# Shaping a minibinder for a Zf-TFIIB domain protein

We start with a helical minibinder of 76 residues, and the calculation cannot say with confidence how it sits on its target, a Zf-TFIIB domain-containing protein from Stenotrophomonas. None of these binders has been made or tested; every structure and every effect on binding is a prediction.

Target sequence: MICPRCEQGEILEARVKESAVQIFVCDECDAVWFSLSDIGVSPFRDLETYLEENSIAPSWESISVEAPVMP

Starting binder: HLKMQFMMFIQELSKLQGKKISPEQLKQLEKKEREFVEEKNKEIENAEELSDEEKRKFYQLIVQIKRMMKSIRENQ

Predicted structure:
């Protein structure tokens, strides 16, 4: 699925390693959503900001990529 | 105002592409990039006067910044 926010990245299904929370994240602009229905231009969270707010290292190493989101 | 701030940071990164910088300079640049991106995402999200299309253009500049930062990091 192409990211509707930046139109440049692919949206990936991922899971935060420490919390097991499922997220959907763009591999180019780092936008994060928490359900498929929320994916859009707005609202969003930035991956690094979200991780930092939850006291998790603000890095892609803190998440486990499971699969690309299929159209 | 937003466009000027993006162009200034992109110009700064452009001057560093292909150059060797110290690990400490790289850490400071990475911190600056994270702070800039966080600030601009909030400003774009809160800019009620921008259409979705205009917001996407700014989000594409964020992608450009992240790609330039990756290129700088990989050249070290």

In each round, mutations go into the best binder so far, which we call the working design, and the variant is compared with it.

## Round 1: Arg56Trp + Gln60Tyr + Lys66Ser

Arg56Trp + Gln60Tyr + Lys66Ser comes out behind in the prediction. The binder's third helix gains two aromatic rings and gives up two positive charges. Neither version has a reliable placement on the target, so contacts cannot explain the difference, and we keep the starting design.

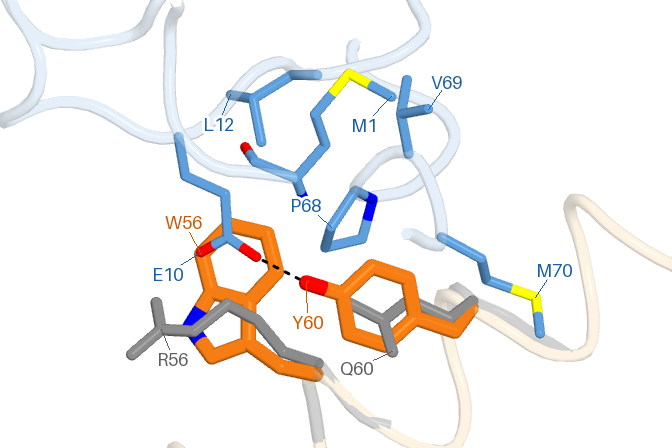
Arg56Trp and Gln60Tyr near target Met1, Glu10, Leu12 and Pro68 to Met70, with the old binder overlaid on the new pose, old side chains in gray, new ones in orange and target residues in blue. The close-ups each come from a single predicted structure, whose polar contacts are dashed; the text goes by what most predictions agree on, which may be fewer bonds.

## Round 2: Gln60Asn

The calculation disfavors Gln60Asn. This mutation, also in the third helix, keeps the amide and shortens the side chain by one carbon. The binder's position remains uncertain, which leaves us without a structural explanation.

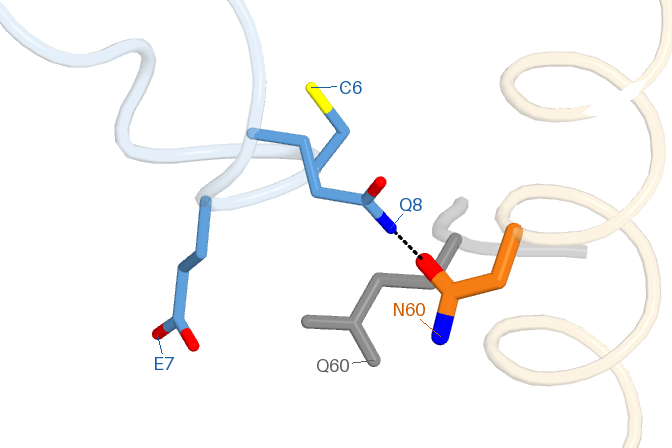
Gln60Asn beside target Cys6, Glu7 and Gln8.

## Round 3: Arg56Glu

With Arg56Glu, the binder is predicted to bind more weakly. A positive charge on the third helix becomes negative, but without a trustworthy pose before or after, we cannot tie the result to any partner on the target.

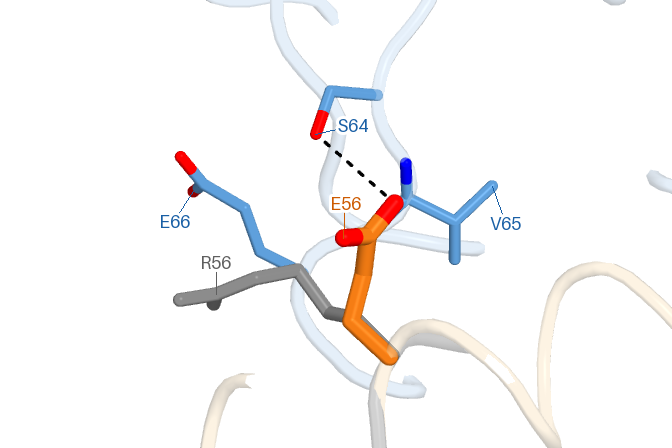
Arg56Glu near target Ser64, Val65 and Glu66, with the old binder overlaid on the new pose.

## Round 4: Tyr59Asn

Tyr59Asn is predicted to boost binding greatly. For the first time, the binder settles into a well-defined position. From the third helix, its Asn59 lies against Arg5 in a target loop and hydrogen-bonds to that residue, including its backbone.

A backbone group has little freedom to move toward a partner, so the partner must meet it at a suitable distance. A short amide plausibly does this where a bulky phenol cannot. We carry Asn59 forward.

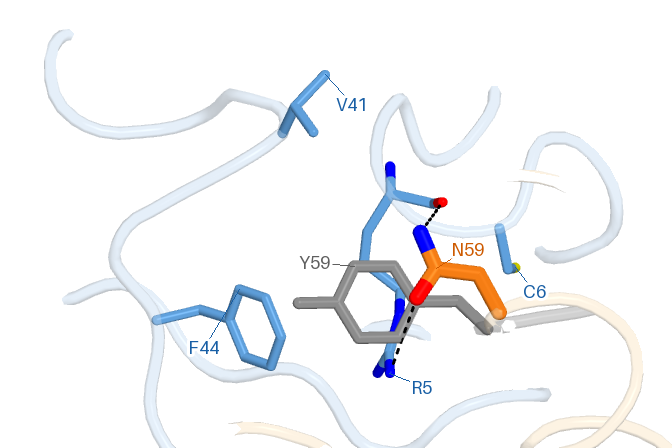
Tyr59Asn with target Arg5, Cys6, Val41 and Phe44.

## Round 5: Lys27Glu

Lys27Glu is strongly disfavored by the calculation. The binder's Lys27, in the second helix, has no lasting contact with the target, yet reversing its charge leaves the whole pose uncertain. Direct contacts do not explain this. The target is rich in acidic residues, so a loss of long-range attraction is one possibility.

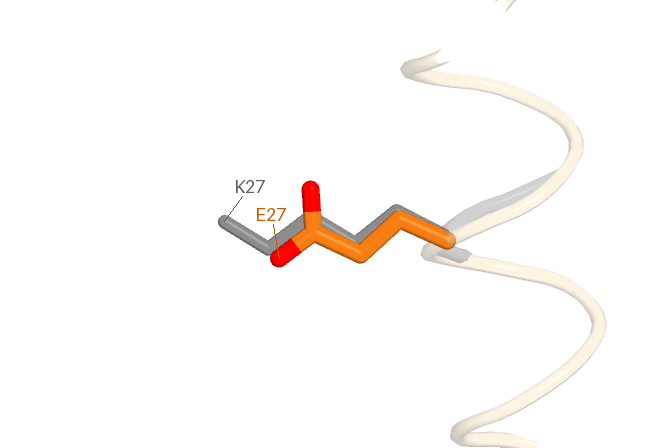
Lys27Glu overlaid on the earlier pose, with no target residue near enough to draw.

## Round 6: Gly18Lys + Glu33Gln + Glu49Asp

Together, Gly18Lys + Glu33Gln + Glu49Asp are predicted to stabilize the complex. Binder positions 18 and 49 lie in loops and make no consistent contact in either form. In the second helix, however, the binder's Glu33 puts a negative charge close to target Glu48, and Gln33 replaces that pairing with a hydrogen bond. The binder's Arg73 also gains a salt bridge to the same glutamate.

Relief of repulsion is a reasonable reading, although we cannot assign credit among mutations that arrive together. All three join the working design.

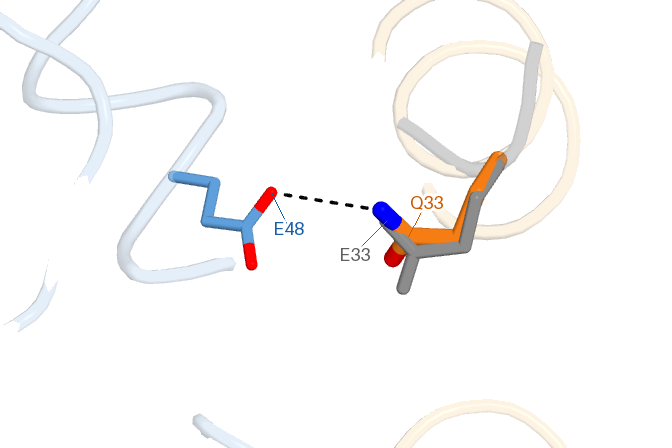
Glu33Gln next to target Glu48.

## Round 7: Asn41Gln

Asn41Gln comes out far behind in the prediction. The binder's Asn41, in the second helix, hydrogen-bonds to target Arg5 and rests against target Phe44. Glutamine offers the same amide one carbon farther out, and the binder can no longer be placed reliably. That suggests a site sensitive to side-chain length.

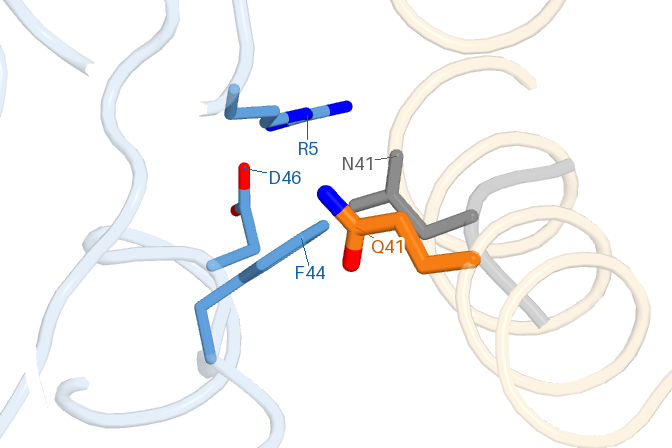
Asn41Gln among target Arg5, Phe44 and Asp46.

## Round 8: Asn41Asp

Asn41Asp is predicted to diminish binding sharply. The new contacts look appealing: binder Asp41 stays against target Phe44 and forms a salt bridge with target Arg5 in place of the hydrogen bond. They do not account for the loss. Perhaps a carboxylate is costly to shield from water, or is poorly tolerated near target Asp46. Notice that gaining a salt bridge does not guarantee a better prediction.

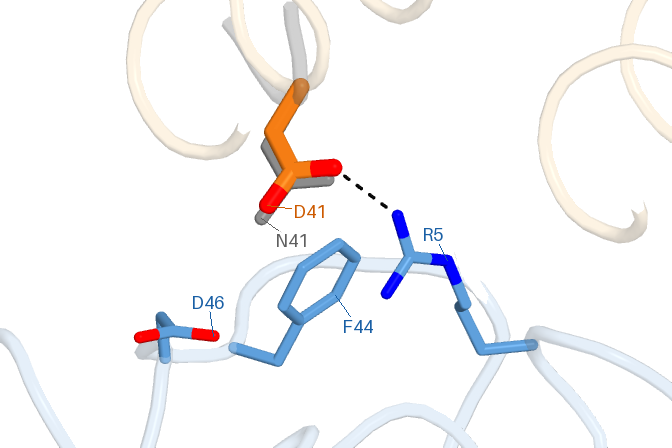
Asn41Asp among target Arg5, Phe44 and Asp46.

## Round 9: Phe58Ile + Asn59Tyr + Gln60Asn

The calculation heavily disfavors Phe58Ile + Asn59Tyr + Gln60Asn. Binder position 58 has no regular partner either way. Binder Asn60 gains a hydrogen bond to target Gln8, where glutamine only brushes target Cys6 and Gln8. Binder Tyr59 leans on target Arg5 and Phe44 but lacks the hydrogen bonding of asparagine.

Elsewhere, binder Arg56 gains a salt bridge to target Glu7, while binder Glu38 loses its bridge to target Arg45 and binder Ile62 comes away from target Arg5. We may suspect the tyrosine, but this round does not isolate it.

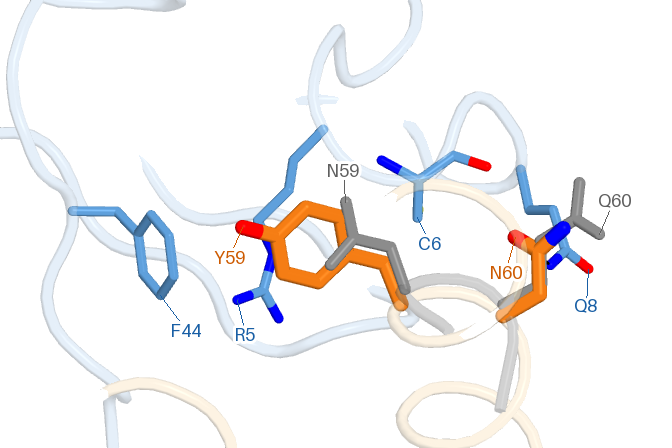
Asn59Tyr and Gln60Asn with target Arg5, Cys6, Gln8 and Phe44.

## Round 10: Val37Lys + Val63Arg + Arg67His

Val37Lys + Val63Arg + Arg67His is predicted to destabilize the complex severely. In the working design, Val37 sits against target Asp46, and Val63 nestles among target Cys6, Gln8, Glu28 and Cys29. Binder Arg67 hydrogen-bonds to target Gln8 and forms a salt bridge with target Glu28.

The variant has no dependable pose. Long, charged side chains may crowd the spaces the valines fill, and histidine, shorter and mostly neutral, is a doubtful substitute for arginine. Any of the three could contribute.

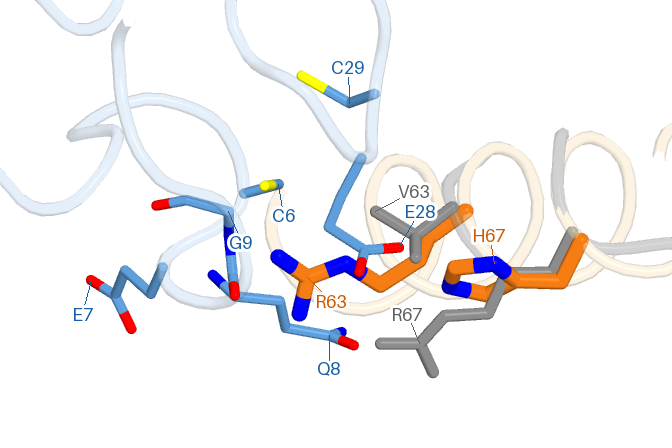
Val63Arg and Arg67His overlaid on the earlier pose, near target Cys6 to Gly9, Glu28 and Cys29.

## Round 11: Asn59Tyr

With Asn59Tyr alone, the design is predicted to bind far more weakly. Binder Tyr59 touches target Arg5 and Cys6, but the hydrogen bonding is gone. Binder Ile62 loses contact with target Arg5, as does binder Lys66 with target Cys29, as though the ring nudges the helix out of place.

The salt bridge from binder Arg56 to target Glu7 appears again and does not compensate. Tyrosine is therefore enough to cause a large predicted loss without its companions from round 9.

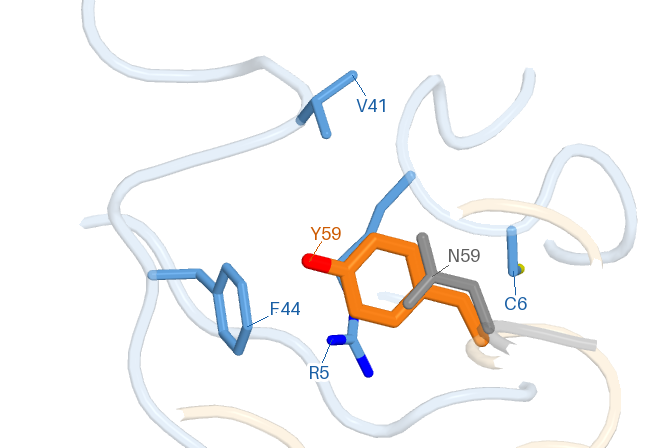
Asn59Tyr with target Arg5, Cys6, Val41 and Phe44.

## Round 12: Val37Lys

On its own, Val37Lys falls far behind in the prediction. We might expect a lysine to pair with target Asp46, which the binder's valine touches, but the pose becomes uncertain instead. A compact, nonpolar shape probably matters more here than an opposite charge. This mutation could suffice to explain round 10, leaving the effects of the other two unresolved.

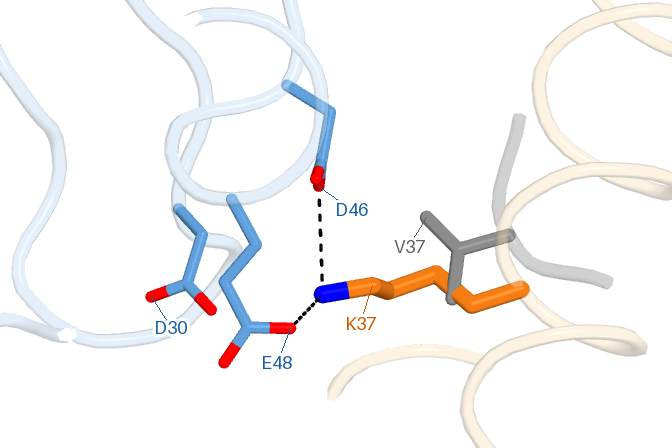
Val37Lys near target Asp30, Asp46 and Glu48.

## Round 13: Gln33His + Asn41Leu + Arg73Ser

Gln33His + Asn41Leu + Arg73Ser is predicted to diminish binding greatly. In the working design, Gln33 and Arg73 both engage target Glu48, while Asn41 meets target Arg5 and Phe44. Leucine's side chain cannot hydrogen-bond, serine cannot form a salt bridge, and histidine presents its polar atoms differently from glutamine. The variant finds no clear position, and we cannot separate these effects.

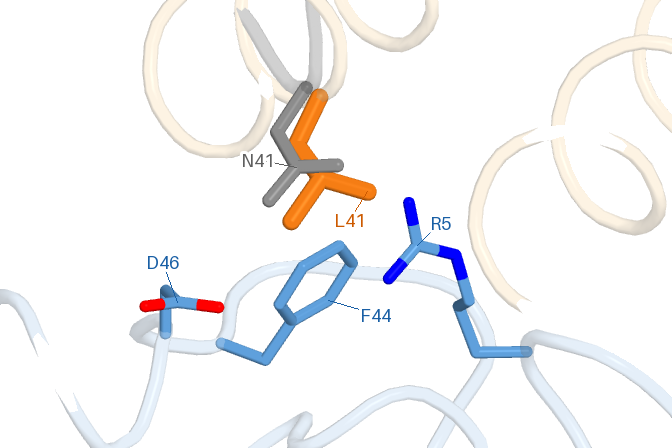
Asn41Leu overlaid on the earlier pose, with target Arg5, Phe44 and Asp46.

## Round 14: Arg56Asn

The calculation favors Arg56Asn. Binder Arg56 only grazes target Glu7, and Asn56 makes similarly light contact with target Arg5, Cys6 and Glu7, so the contacts offer little explanation. A small, neutral side chain may simply sit more comfortably at this edge of the interface. Asn56 enters the working design.

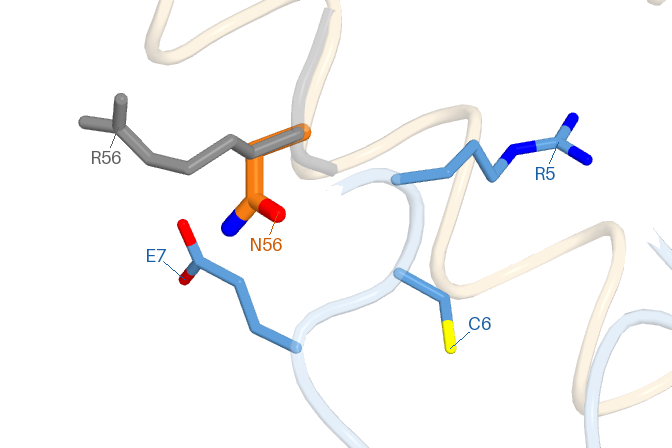
Arg56Asn alongside target Arg5, Cys6 and Glu7.

## Round 15: Asn59Gln

Asn59Gln is predicted to destabilize the complex by a wide margin. Binder Asn59 hydrogen-bonds to target Arg5 and its backbone; with the longer amide, the pose is no longer well defined. Taken with the tyrosine results, this suggests that a hydrogen-bonding group helps here only at about the reach of asparagine.

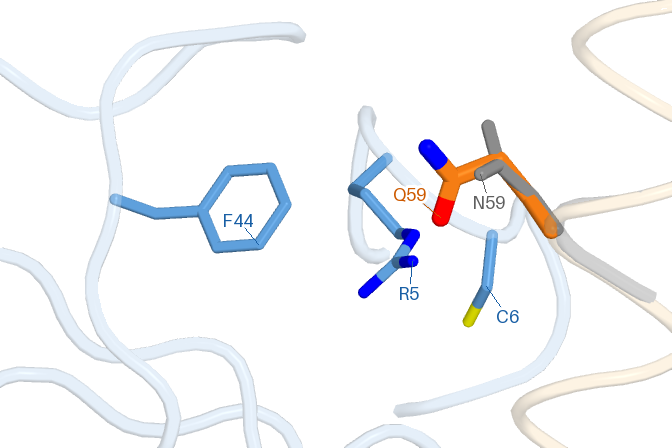
Asn59Gln overlaid on the earlier pose, near target Arg5, Cys6 and Phe44.

## Round 16: Asn41Trp + Gln60His + Arg67Lys

The variant carrying Asn41Trp + Gln60His + Arg67Lys is predicted to bind much more weakly. Its placement is uncertain, so we reason from the working design. Tryptophan is far larger than the asparagine that fits beside target Arg5 and Phe44. Binder Gln60 only skims target Cys6 and Gln8, and binder Lys67 keeps the charge that pairs with target Glu28 but changes its geometry. Earlier rounds make the tryptophan a likely contributor, without proving it.

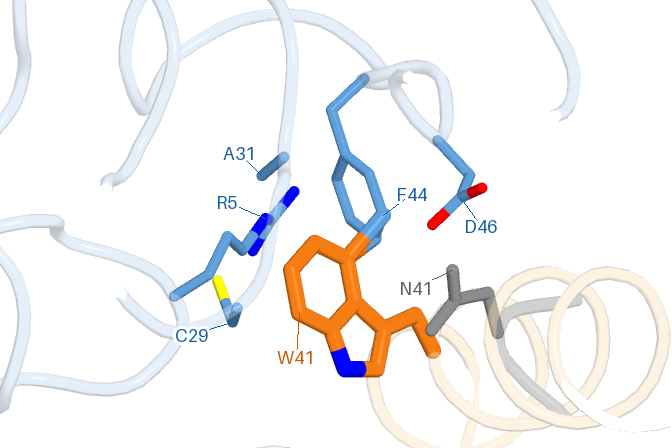
Asn41Trp with target Arg5, Cys29, Ala31, Phe44 and Asp46.

## Round 17: Lys40Leu

Lys40Leu is strongly disfavored by the calculation. The binder's Lys40, in the second helix, has no persistent target partner, yet the leucine variant cannot be positioned with confidence. As in round 5, contacts give no answer. Losing a positive charge may reduce attraction to the acidic target, or leucine may alter how the binder's own helices associate.

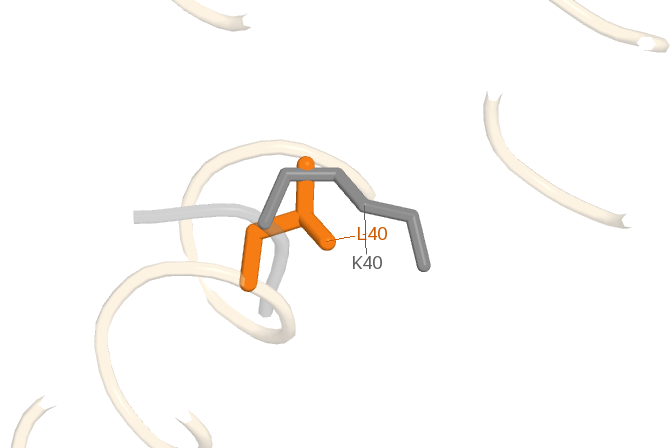
Lys40Leu, with no target residue within drawing range.

## What this target wants from a binder

The best design is the one from round 14, carrying Gly18Lys + Glu33Gln + Glu49Asp + Arg56Asn + Tyr59Asn. It comes out far ahead of the start in the prediction, with a confidently modelled interface.

Final binder: HLKMQFMMFIQELSKLQKKKISPEQLKQLEKKQREFVEEKNKEIENAEDLSDEEKNKFNQLIVQIKRMMKSIRENQ

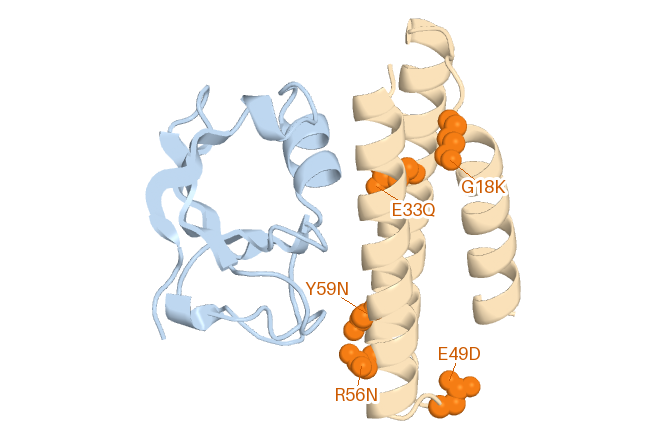
The whole final complex, with the target in pale blue, the binder in pale orange and the side chains that differ from the start as orange spheres.

The predictions favor a binder that lays its second and third helices across a largely acidic site made mostly of loops. Around target Arg5, they favor short, neutral amides: binder Asn59, which reaches the backbone, and binder Asn41, which also meets target Phe44. Even glutamine is strongly disfavored at either position, as are tyrosine at 59 and aspartate at 41.

Branched, nonpolar side chains supply the modelled packing, with binder Val37 against target Asp46, binder Ile62 against target Arg5, and binder Val63 beside target Cys6 and Cys29. Of these, only Val37 is changed in isolation, and the calculation much prefers it to lysine.

Positive side chains meet the target's carboxylates. Binder Arg34 pairs with target Glu52, binder Lys66 with target Asp30 and Asp46, binder Arg67 with target Glu28, and binder Arg73 with target Glu48. In the opposite sense, binder Glu38 pairs with target Arg45. The predictions also favor binder Asn56 at the rim and, as part of a combined change, neutral binder Gln33 facing target Glu48.

Finally, the predictions argue against trading the asparagines' hydrogen bonds for bulk or a new salt bridge, and for keeping binder Lys27 and Lys40, even though neither has a steady partner on the target.